The surface this nanobody covers is a helix, the loop that follows it and a little of a neighbouring loop on the ethyl tert-butyl ether degradation protein EthD from Sphingobium. It mixes greasy side chains with exposed backbone that can form hydrogen bonds. Nothing here is measured: each change is judged from a predicted structure of the complex and the score of its interface.

Target sequence: MKEYVYVVHTRPLPGREDDFNKWYSDEHLADVVALPGFVAAQRYRIADPADPKSPERIYLSTYTMRTDDPQAALDHMHKLVASGEMHVTDAVEVSDAVAHLYEVITPVVTAD

Starting nanobody: QVQLQESGGGLVQAGGSLRLSCTVSGRTSNPFFMGWFRQAAGKGREFVAAMLTLYGSSYHTDSVKGRFTISKDSAKNTMYLQMNSLKPEDTAVYYCAHATRNGAVSDAGAYDNWGQGTQVTVSS

Backbone model:
Amino acid sequence: MKEYVYVVHTRPLPGREDDFNKWYSDEHLADVVALPGFVAAQRYRIADPADPKSPERIYLSTYTMRTDDPQAALDHMHKLVASGEMHVTDAVEVSDAVAHLYEVITPVVTAD
Amino acid sequence: QVQLQESGGGLVQAGGSLRLSCTVSGRTSNPFFMGWFRQAAGKGREFVAAMLTLYGSSYHTDSVKGRFTISKDSAKNTMYLQMNSLKPEDTAVYYCAHATRNGAVSDAGAYDNWGQGTQVTVSS
């Protein structure tokens, strides 16, 4: 099997940040990693939100994938959303979302 | 309010092609998914195709799979339905619609806003 990371940038709708973060952190990461081909996930936020050049309230999610067919795994997740079986909050700004699939090309390198 | 306007309908012979457009205007919208439905004379409204905005993935009813393609031009706030290899049974009024919440894309009840429709007539 090959390894990938699926990288997603999203933002909440104005005034909906608490709902967005609660759904994402308490529910969505677990829902996705339970699916075939996904093995881990983590969320991040902009470290310096006071920087006036930073995009407003962009959040990052990373999903570690281990699969022979990463597109099939993503398609399966998208079908669960399209059928209504996977819950997606109405607090997410859907028009600004950006996602990219990356193939892992090195082992993990640590500082020890 | 969000307003949806379809265009591109008309008369075409079997085997021909048409491209329908759906332009979104009005207040800021957050369309979770957008879709196309159709209604033949004397029948109910039937799901044709939809696109999830968040992922860009598309879904089609079986009878149009491989013949119809849904796409989007975000700069123009326009969704398209490219209809190829048209058959007489594709004759209907075509409606675009959008939903502001997650739900089943094939369920007309999941959609909050609808266009007025555009007639597509396929002659043999």
């Amino acid at each position: 099997m090959k390894e990938y990371v699926y990288v997603v940038h999203t933002r909440p709708l104005p005034g909906r940040e608490d709902d967005f973060n609660k759904w994402y952190s308490d529910e969505h990461l677990a829902d996705v990693v339970a699916l075939p081909g996904f093995v881990a996930a983590q969320r991040y936020r902009i470290a310096d939100p006071a920087d006036p050049k930073s995009p407003e309230r962009i959040y990052l999610s990373t999903y570690t994938m281990r699969t022979d067919d990463p597109q099939a795994a993503l398609d399966h997740m998208h079908k669960l959303v399209a059928s209504g079986e996977m819950h997606v909050t109405d607090a997410v700004e859907v028009s600004d979302a950006v996602a990219h699939l990356y193939e892992v090309i090195t082992p993990v390198v640590t500082a020890d | 309010q969000v307003q949806l306007q379809e265009s591109g309908g008309g008369l075409v012979q079997a085997g021909g092609s048409l491209r329908l457009s759906c332009t979104v205007s009005g207040r800021t919208s957050n369309p979770f998914f957008m879709g196309w439905f159709r209604q033949a004379a004397g029948k109910g409204r039937e799901f044709v195709a939809a696109m999830l905005t968040l992922y860009g993935s598309s879904y089609h009813t079986d009878s149009v799979k491989g013949r119809f393609t849904i796409s989007k031009d975000s700069a123009k706030n326009t969704m398209y339905l490219q209809m190829n290899s048209l058959k007489p049974e594709d004759t209907a009024v075509y409606y675009c619609a959008h939903a502001t919440r997650n739900g089943a894309v094939s369920d007309a009840g999941a959609y909050d806003n609808w266009g007025q429709g555009t007639q597509v007539t396929v002659s043999s």

Residues are numbered sequentially along each chain, not by an antibody scheme. On the target, the covered helix runs through Met77 to Ser83, the loop carries Val88, Asp90, Val92 and Val94, and Leu13 lies nearby. The binder meets them with three loops, CDR1, CDR2 and CDR3. Each design makes one change to the running best, which at first is the starting nanobody.

What does Phe33Tyr do in CDR1, where the phenylalanine has no steady contact with the target? The design is inferior by the score. Tyrosine finds no partner either, while the binder's Phe32 trades the target's Asp90 and Val92 for Val81, and its Thr53 loses Val94. The added hydroxyl probably acts indirectly, by nudging the loops.

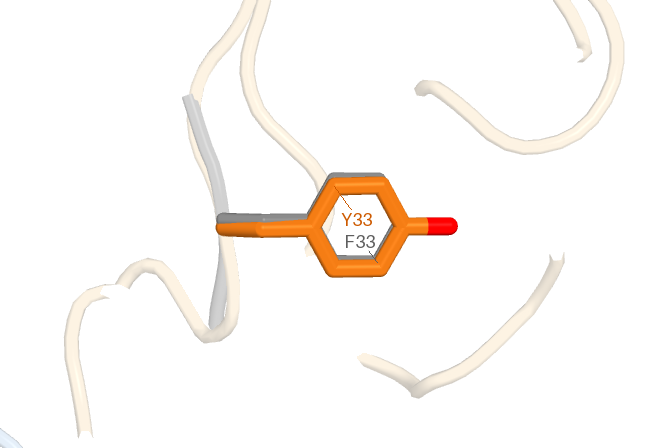
Phe33Tyr, with the old side chain gray and the new one orange; target residues, blue in these close-ups, are too distant to be drawn here. In every panel, a dashed line is a polar contact in that particular model; the description keeps to bonds found in a majority of the models.

How does Ala104Phe fare in CDR3, where alanine rests against the target's Ser83? It is predicted to be very harmful. No reliable pose emerges, so there are no new contacts to read. A large ring may simply not fit at this end of the helix.

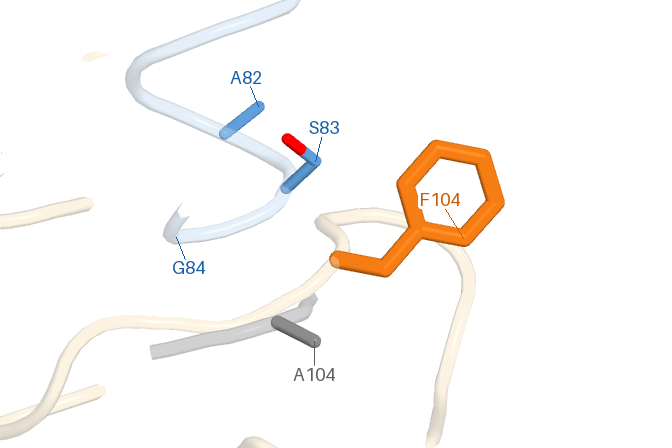
Ala104Phe beside the target's Ala82, Ser83 and Gly84.

What comes of Phe32Trp, at a CDR1 position that lies against the target's Val88, Asp90, Val92 and Val94? By the score, the design is inferior. Tryptophan keeps all those partners and adds the target's Thr89, so the contacts do not explain the result. Touching more residues need not mean fitting better.

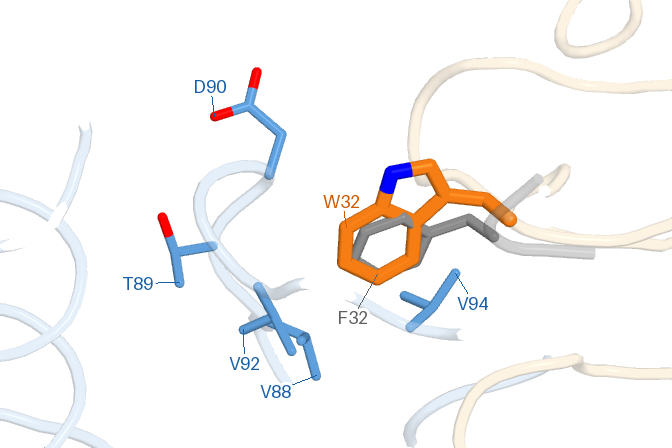
Phe32Trp with the target's Val88, Thr89, Asp90, Val92 and Val94.

What happens with Tyr55Arg in CDR2, where the tyrosine sits on the target's Met77, His78 and Val81? The prediction is that it is very harmful, and the binder has no dependable placement. A flexible, charged chain is probably a poor substitute for a flat ring on this largely nonpolar patch.

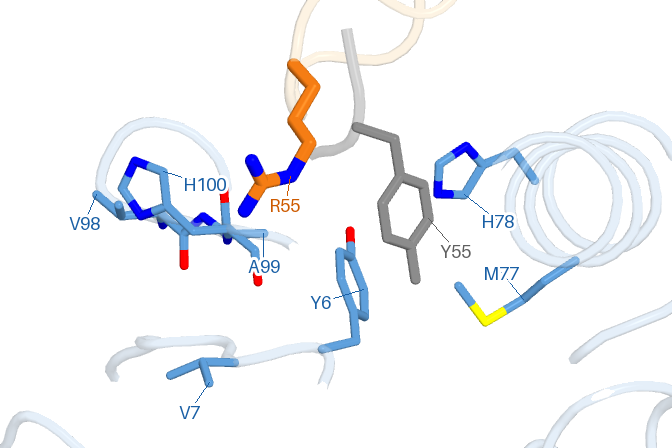
Tyr55Arg, laid onto the earlier design's pose, near target residues including Tyr6, Val7, Met77 and His78.

What about Ala104Asn, again replacing the alanine that touches the target's Ser83? This design is superior by the score and becomes the running best. Asparagine lies against the same serine. A modest polar side chain may suit this spot better than a methyl or a bulky ring, though no new hydrogen bond appears to support that idea.

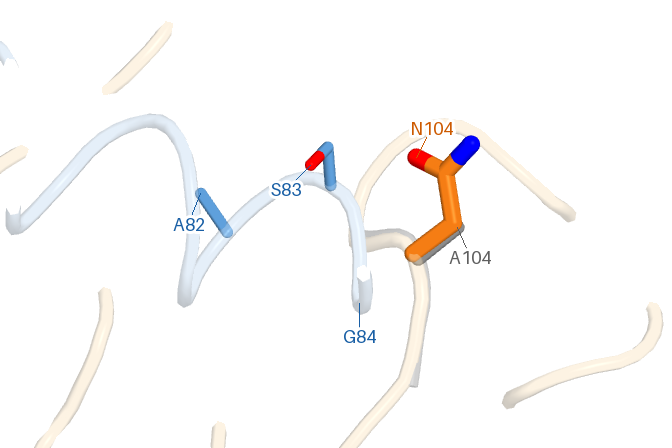
Ala104Asn beside the target's Ala82, Ser83 and Gly84.

What is the effect of Thr53Ser in CDR2, where threonine leans on the target's Val94? It is predicted to be harmful. Serine still reaches that valine, but it lacks threonine's methyl group and probably offers less nonpolar surface to a greasy partner.

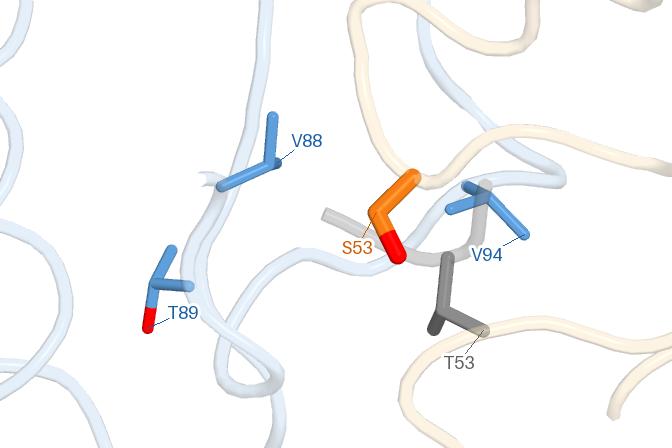
Thr53Ser, with the old binder laid onto the new pose, near the target's Val88, Thr89 and Val94.

How does Phe32Thr compare, replacing the ring that spans the target's loop from Val88 to Val94? The score marks it as inferior. Threonine only grazes the target's Asp90, and the binder shifts. Its Leu52 gains the target's His78, and its Leu54 gains His28 and Met77. However, its Asn30 loses the hydrogen bond to Val94, and its Tyr55 leaves His78 and Val81. The ring seems to help hold the whole pose in place.

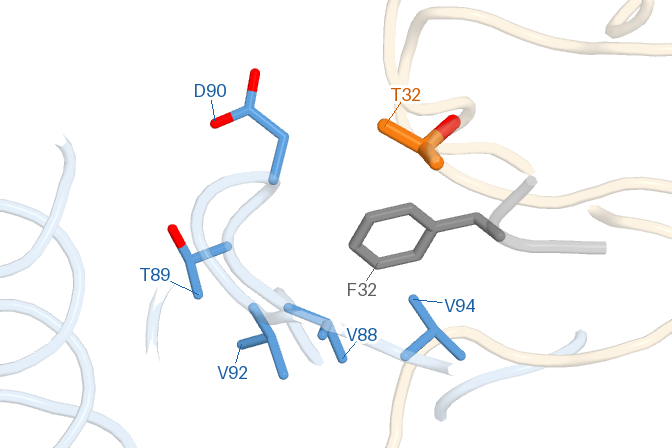
Phe32Thr with the target's Val88, Thr89, Asp90, Val92 and Val94.

What follows from Tyr59Trp, where the CDR2 tyrosine hydrogen-bonds to the backbone of the target's His78 and touches Lys79 and Ala82? It is predicted to be harmless, scoring about the same, and is not carried forward. Tryptophan rests on the target's His78 and Ala82 without that bond. Meanwhile the binder's Ser57 gains a hydrogen bond to His78, and its Arg101 a salt bridge with Asp90. Gains and losses plausibly cancel.

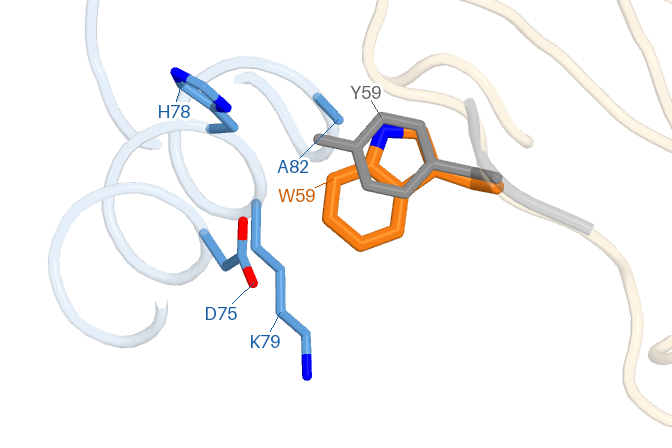
Tyr59Trp with the target's Asp75, His78, Lys79 and Ala82.

Where does Thr53Val lead, at the threonine facing the target's Val94? The change is predicted to be helpful and joins Asn104 in the running best. Valine keeps the contact and the branched shape, with a methyl in place of the hydroxyl. Serine, threonine and valine thus rank in order of nonpolar surface, which suggests that this contact is hydrophobic.

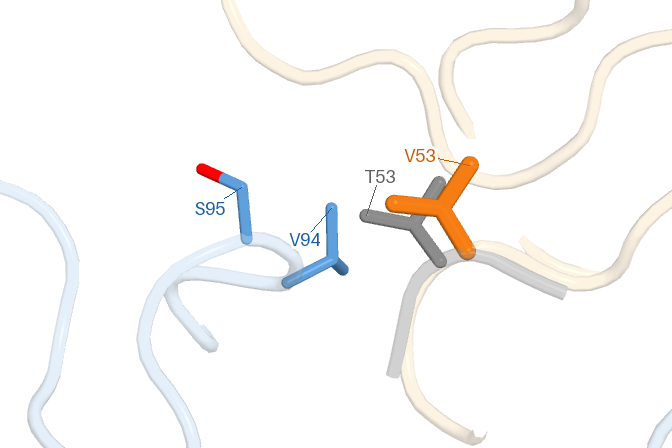
Thr53Val beside the target's Val94 and Ser95.

What does Phe32Val bring, now that the phenylalanine touches the target's Val88 and Val94? The design is inferior by the score. Valine reaches only Val88. The binder's Asn30 and Asn102 lose hydrogen bonds to the backbone of the target's Val94 and Val81, respectively. Its Leu54 slides from Val94 to Val92, while its Leu52 picks up His78 and its Tyr55 bonds to His28. With larger and smaller replacements both inferior, phenylalanine's size and shape seem to matter.

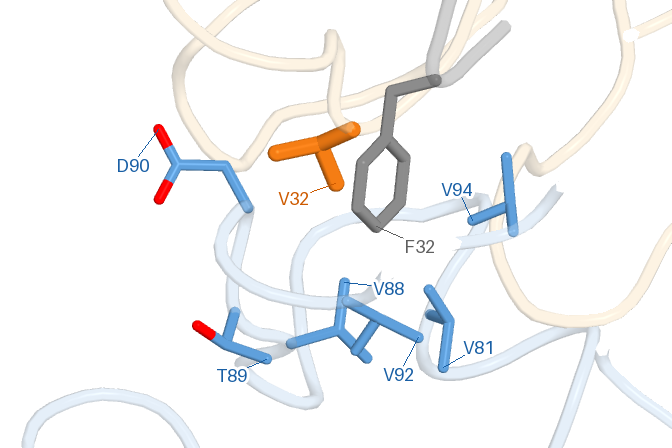
Phe32Val with the target's Val81, Val88, Thr89, Asp90, Val92 and Val94.

How does Ala108Pro play out at a CDR3 alanine with no lasting target contact? The score is essentially unchanged, and alanine stays. Proline makes no contact either, and the loop apparently tolerates its stiffer backbone.

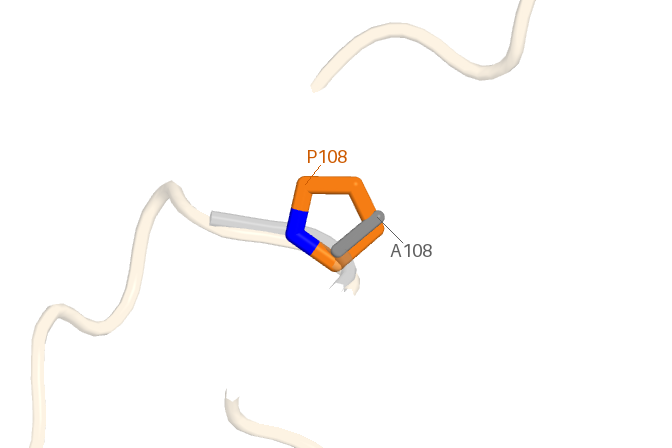
Ala108Pro, with no target residue near enough to be drawn.

What results from Asn102Ile in CDR3, where asparagine touches the target's Val88 and hydrogen-bonds to the backbone of Val81 and Val88? It is predicted to be harmful. Isoleucine lies against both valines, but its side chain cannot form hydrogen bonds. The binder's Phe32 also moves off Val88 onto Asp90 and Val92. Although the neighbours are greasy, their backbone probably calls for a polar partner.

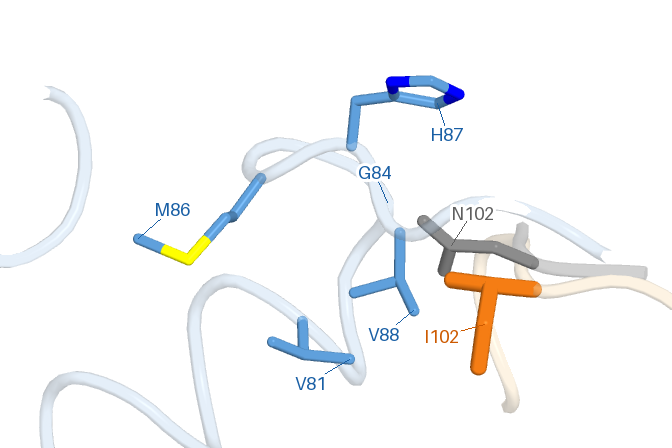
Asn102Ile with the target's Val81, Gly84, Met86, His87 and Val88.

What does Ala110Leu do at another CDR3 alanine that stays clear of the target? By the score it is superior, and the running best takes it on. Leucine has no steady target contact itself. Yet the binder's Phe33 now meets the target's Ala82, and its Gly103 forms a backbone-to-backbone hydrogen bond with Gly84. In exchange, the binder's Phe32, Leu52 and Asn104 let go of Val94, Ala82 and Ser83, respectively. Leucine may work by altering how CDR3 sits on the nanobody.

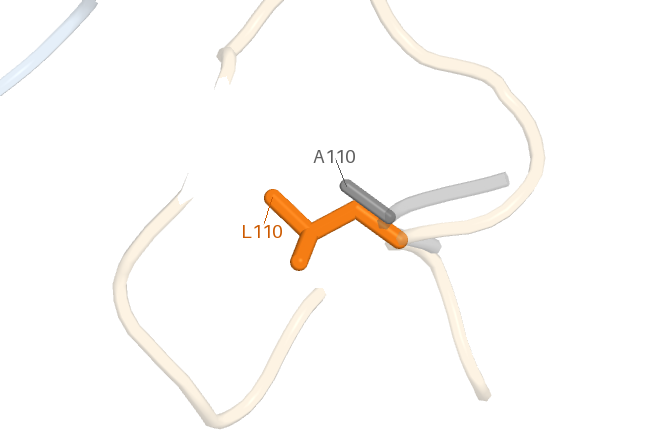
Ala110Leu, with no target residue near enough to be drawn.

How does Tyr55Gly fare, removing the side chain that covers the target's Met77, His78 and Val81? The design is far inferior by the score. Glycine holds none of them, and the binder's Leu54 and Tyr59 lose the target's Val94 and Lys79. New contacts from the binder's Phe33, Leu54 and Ser57, to Val81, Ala97 and His78 respectively, apparently cannot replace the ring.

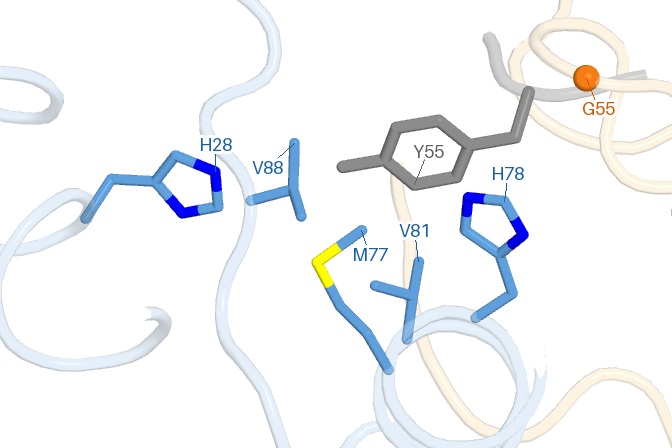
Tyr55Gly with the target's His28, Met77, His78, Val81 and Val88.

What comes of Asn30Arg in CDR1, where asparagine touches the target's Leu13 and Val94 and hydrogen-bonds to the backbone of Val92 and Val94? This change is predicted to be very harmful, leaving no trustworthy pose. Arginine is probably too long to reproduce the bonds that a short amide makes at close range.

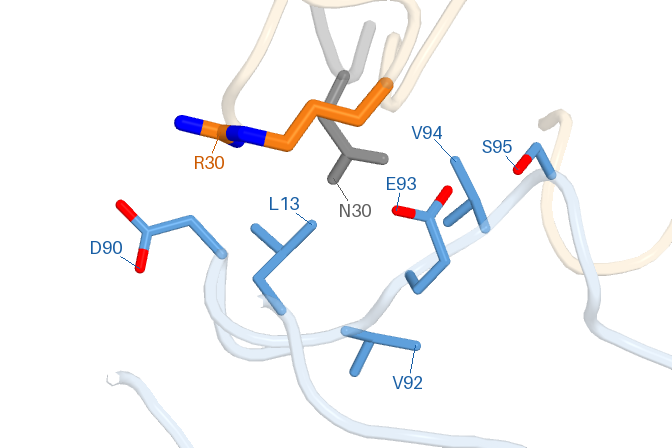
Asn30Arg near the target's Leu13, Asp90, Val92, Glu93, Val94 and Ser95.

What about Tyr55Ser, at the tyrosine lying on the target's Met77, His78 and Val81? The score places it as inferior. Serine keeps only His78, which suggests that a hydroxyl cannot stand in for the ring that reaches the methionine and valine.

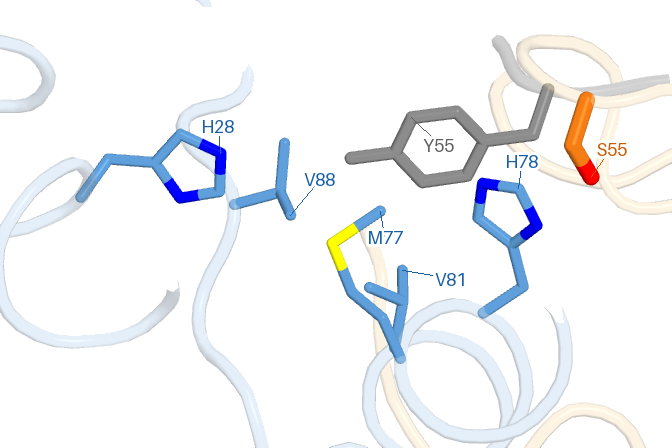
Tyr55Ser with the target's His28, Met77, His78, Val81 and Val88.

How does Tyr55Thr compare, at the same tyrosine with the same partners? It is predicted to be very harmful. Threonine also keeps only the target's His78, and the binder's Asn30 loses Leu13. The missing ring is again the likely cause, though the contacts do not clearly explain why threonine costs more than serine.

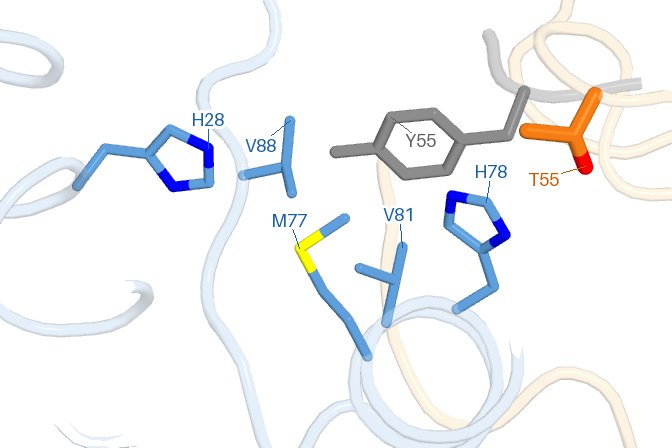
Tyr55Thr with the target's His28, Met77, His78, Val81 and Val88.

What does Ala108Pro do with Leu110 now nearby, the alanine still making no steady target contact? It is predicted to be harmless, with about the same score, and is not kept. Proline again stays off the target, so the position seems to matter little to the interface.

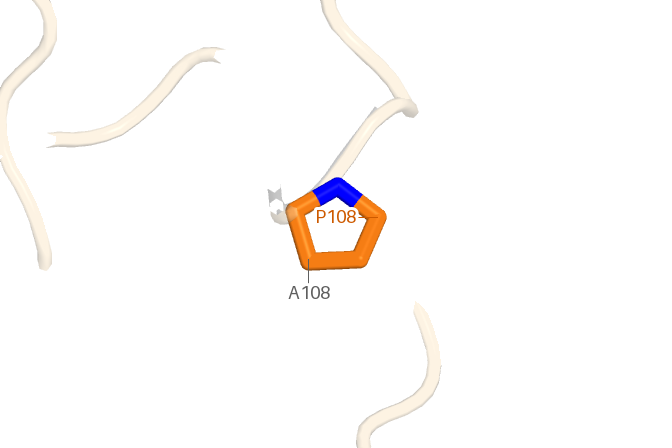
Ala108Pro, with no target residue close enough to appear.

The best design overall carries Thr53Val, Ala104Asn and Ala110Leu. It is far superior to the start by the score, and its interface is predicted with confidence.

Final nanobody: QVQLQESGGGLVQAGGSLRLSCTVSGRTSNPFFMGWFRQAAGKGREFVAAMLVLYGSSYHTDSVKGRFTISKDSAKNTMYLQMNSLKPEDTAVYYCAHATRNGNVSDAGLYDNWGQGTQVTVSS

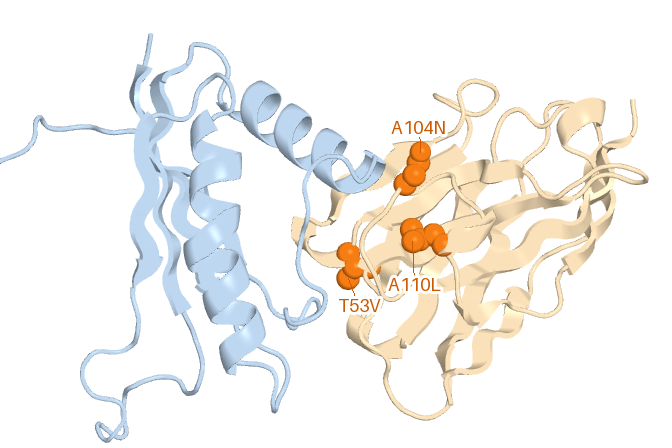
The whole final complex, with the target pale blue, the binder pale orange and the side chains that differ from the start as orange spheres.

Against this target, the predictions favor nonpolar cover combined with short polar groups that reach exposed backbone. On the helix, they favor the binder's Tyr55 ring over Met77, His78 and Val81, while position 59 accepts tyrosine or tryptophan. On the loop, they favor the binder's Phe32 against Val88 and a branched, nonpolar Val53 against Val94. Asparagines at binder positions 30 and 102 supply the hydrogen bonds, the first to the target's Val92 and Val94, the second to Val81 and Val88. The binder's Gly103 and Val105 add backbone bonds to Gly84 and Ala82. Asn104 and Leu110 are favored too, although neither steadily touches the target in the final model.

The predictions argue against small or charged replacements for the binder's Tyr55, resizing Phe32, adding a hydroxyl at 33 and trimming position 53 to serine. They also disfavor a long charged chain at 30, a purely greasy one at 102 and a bulky ring at 104.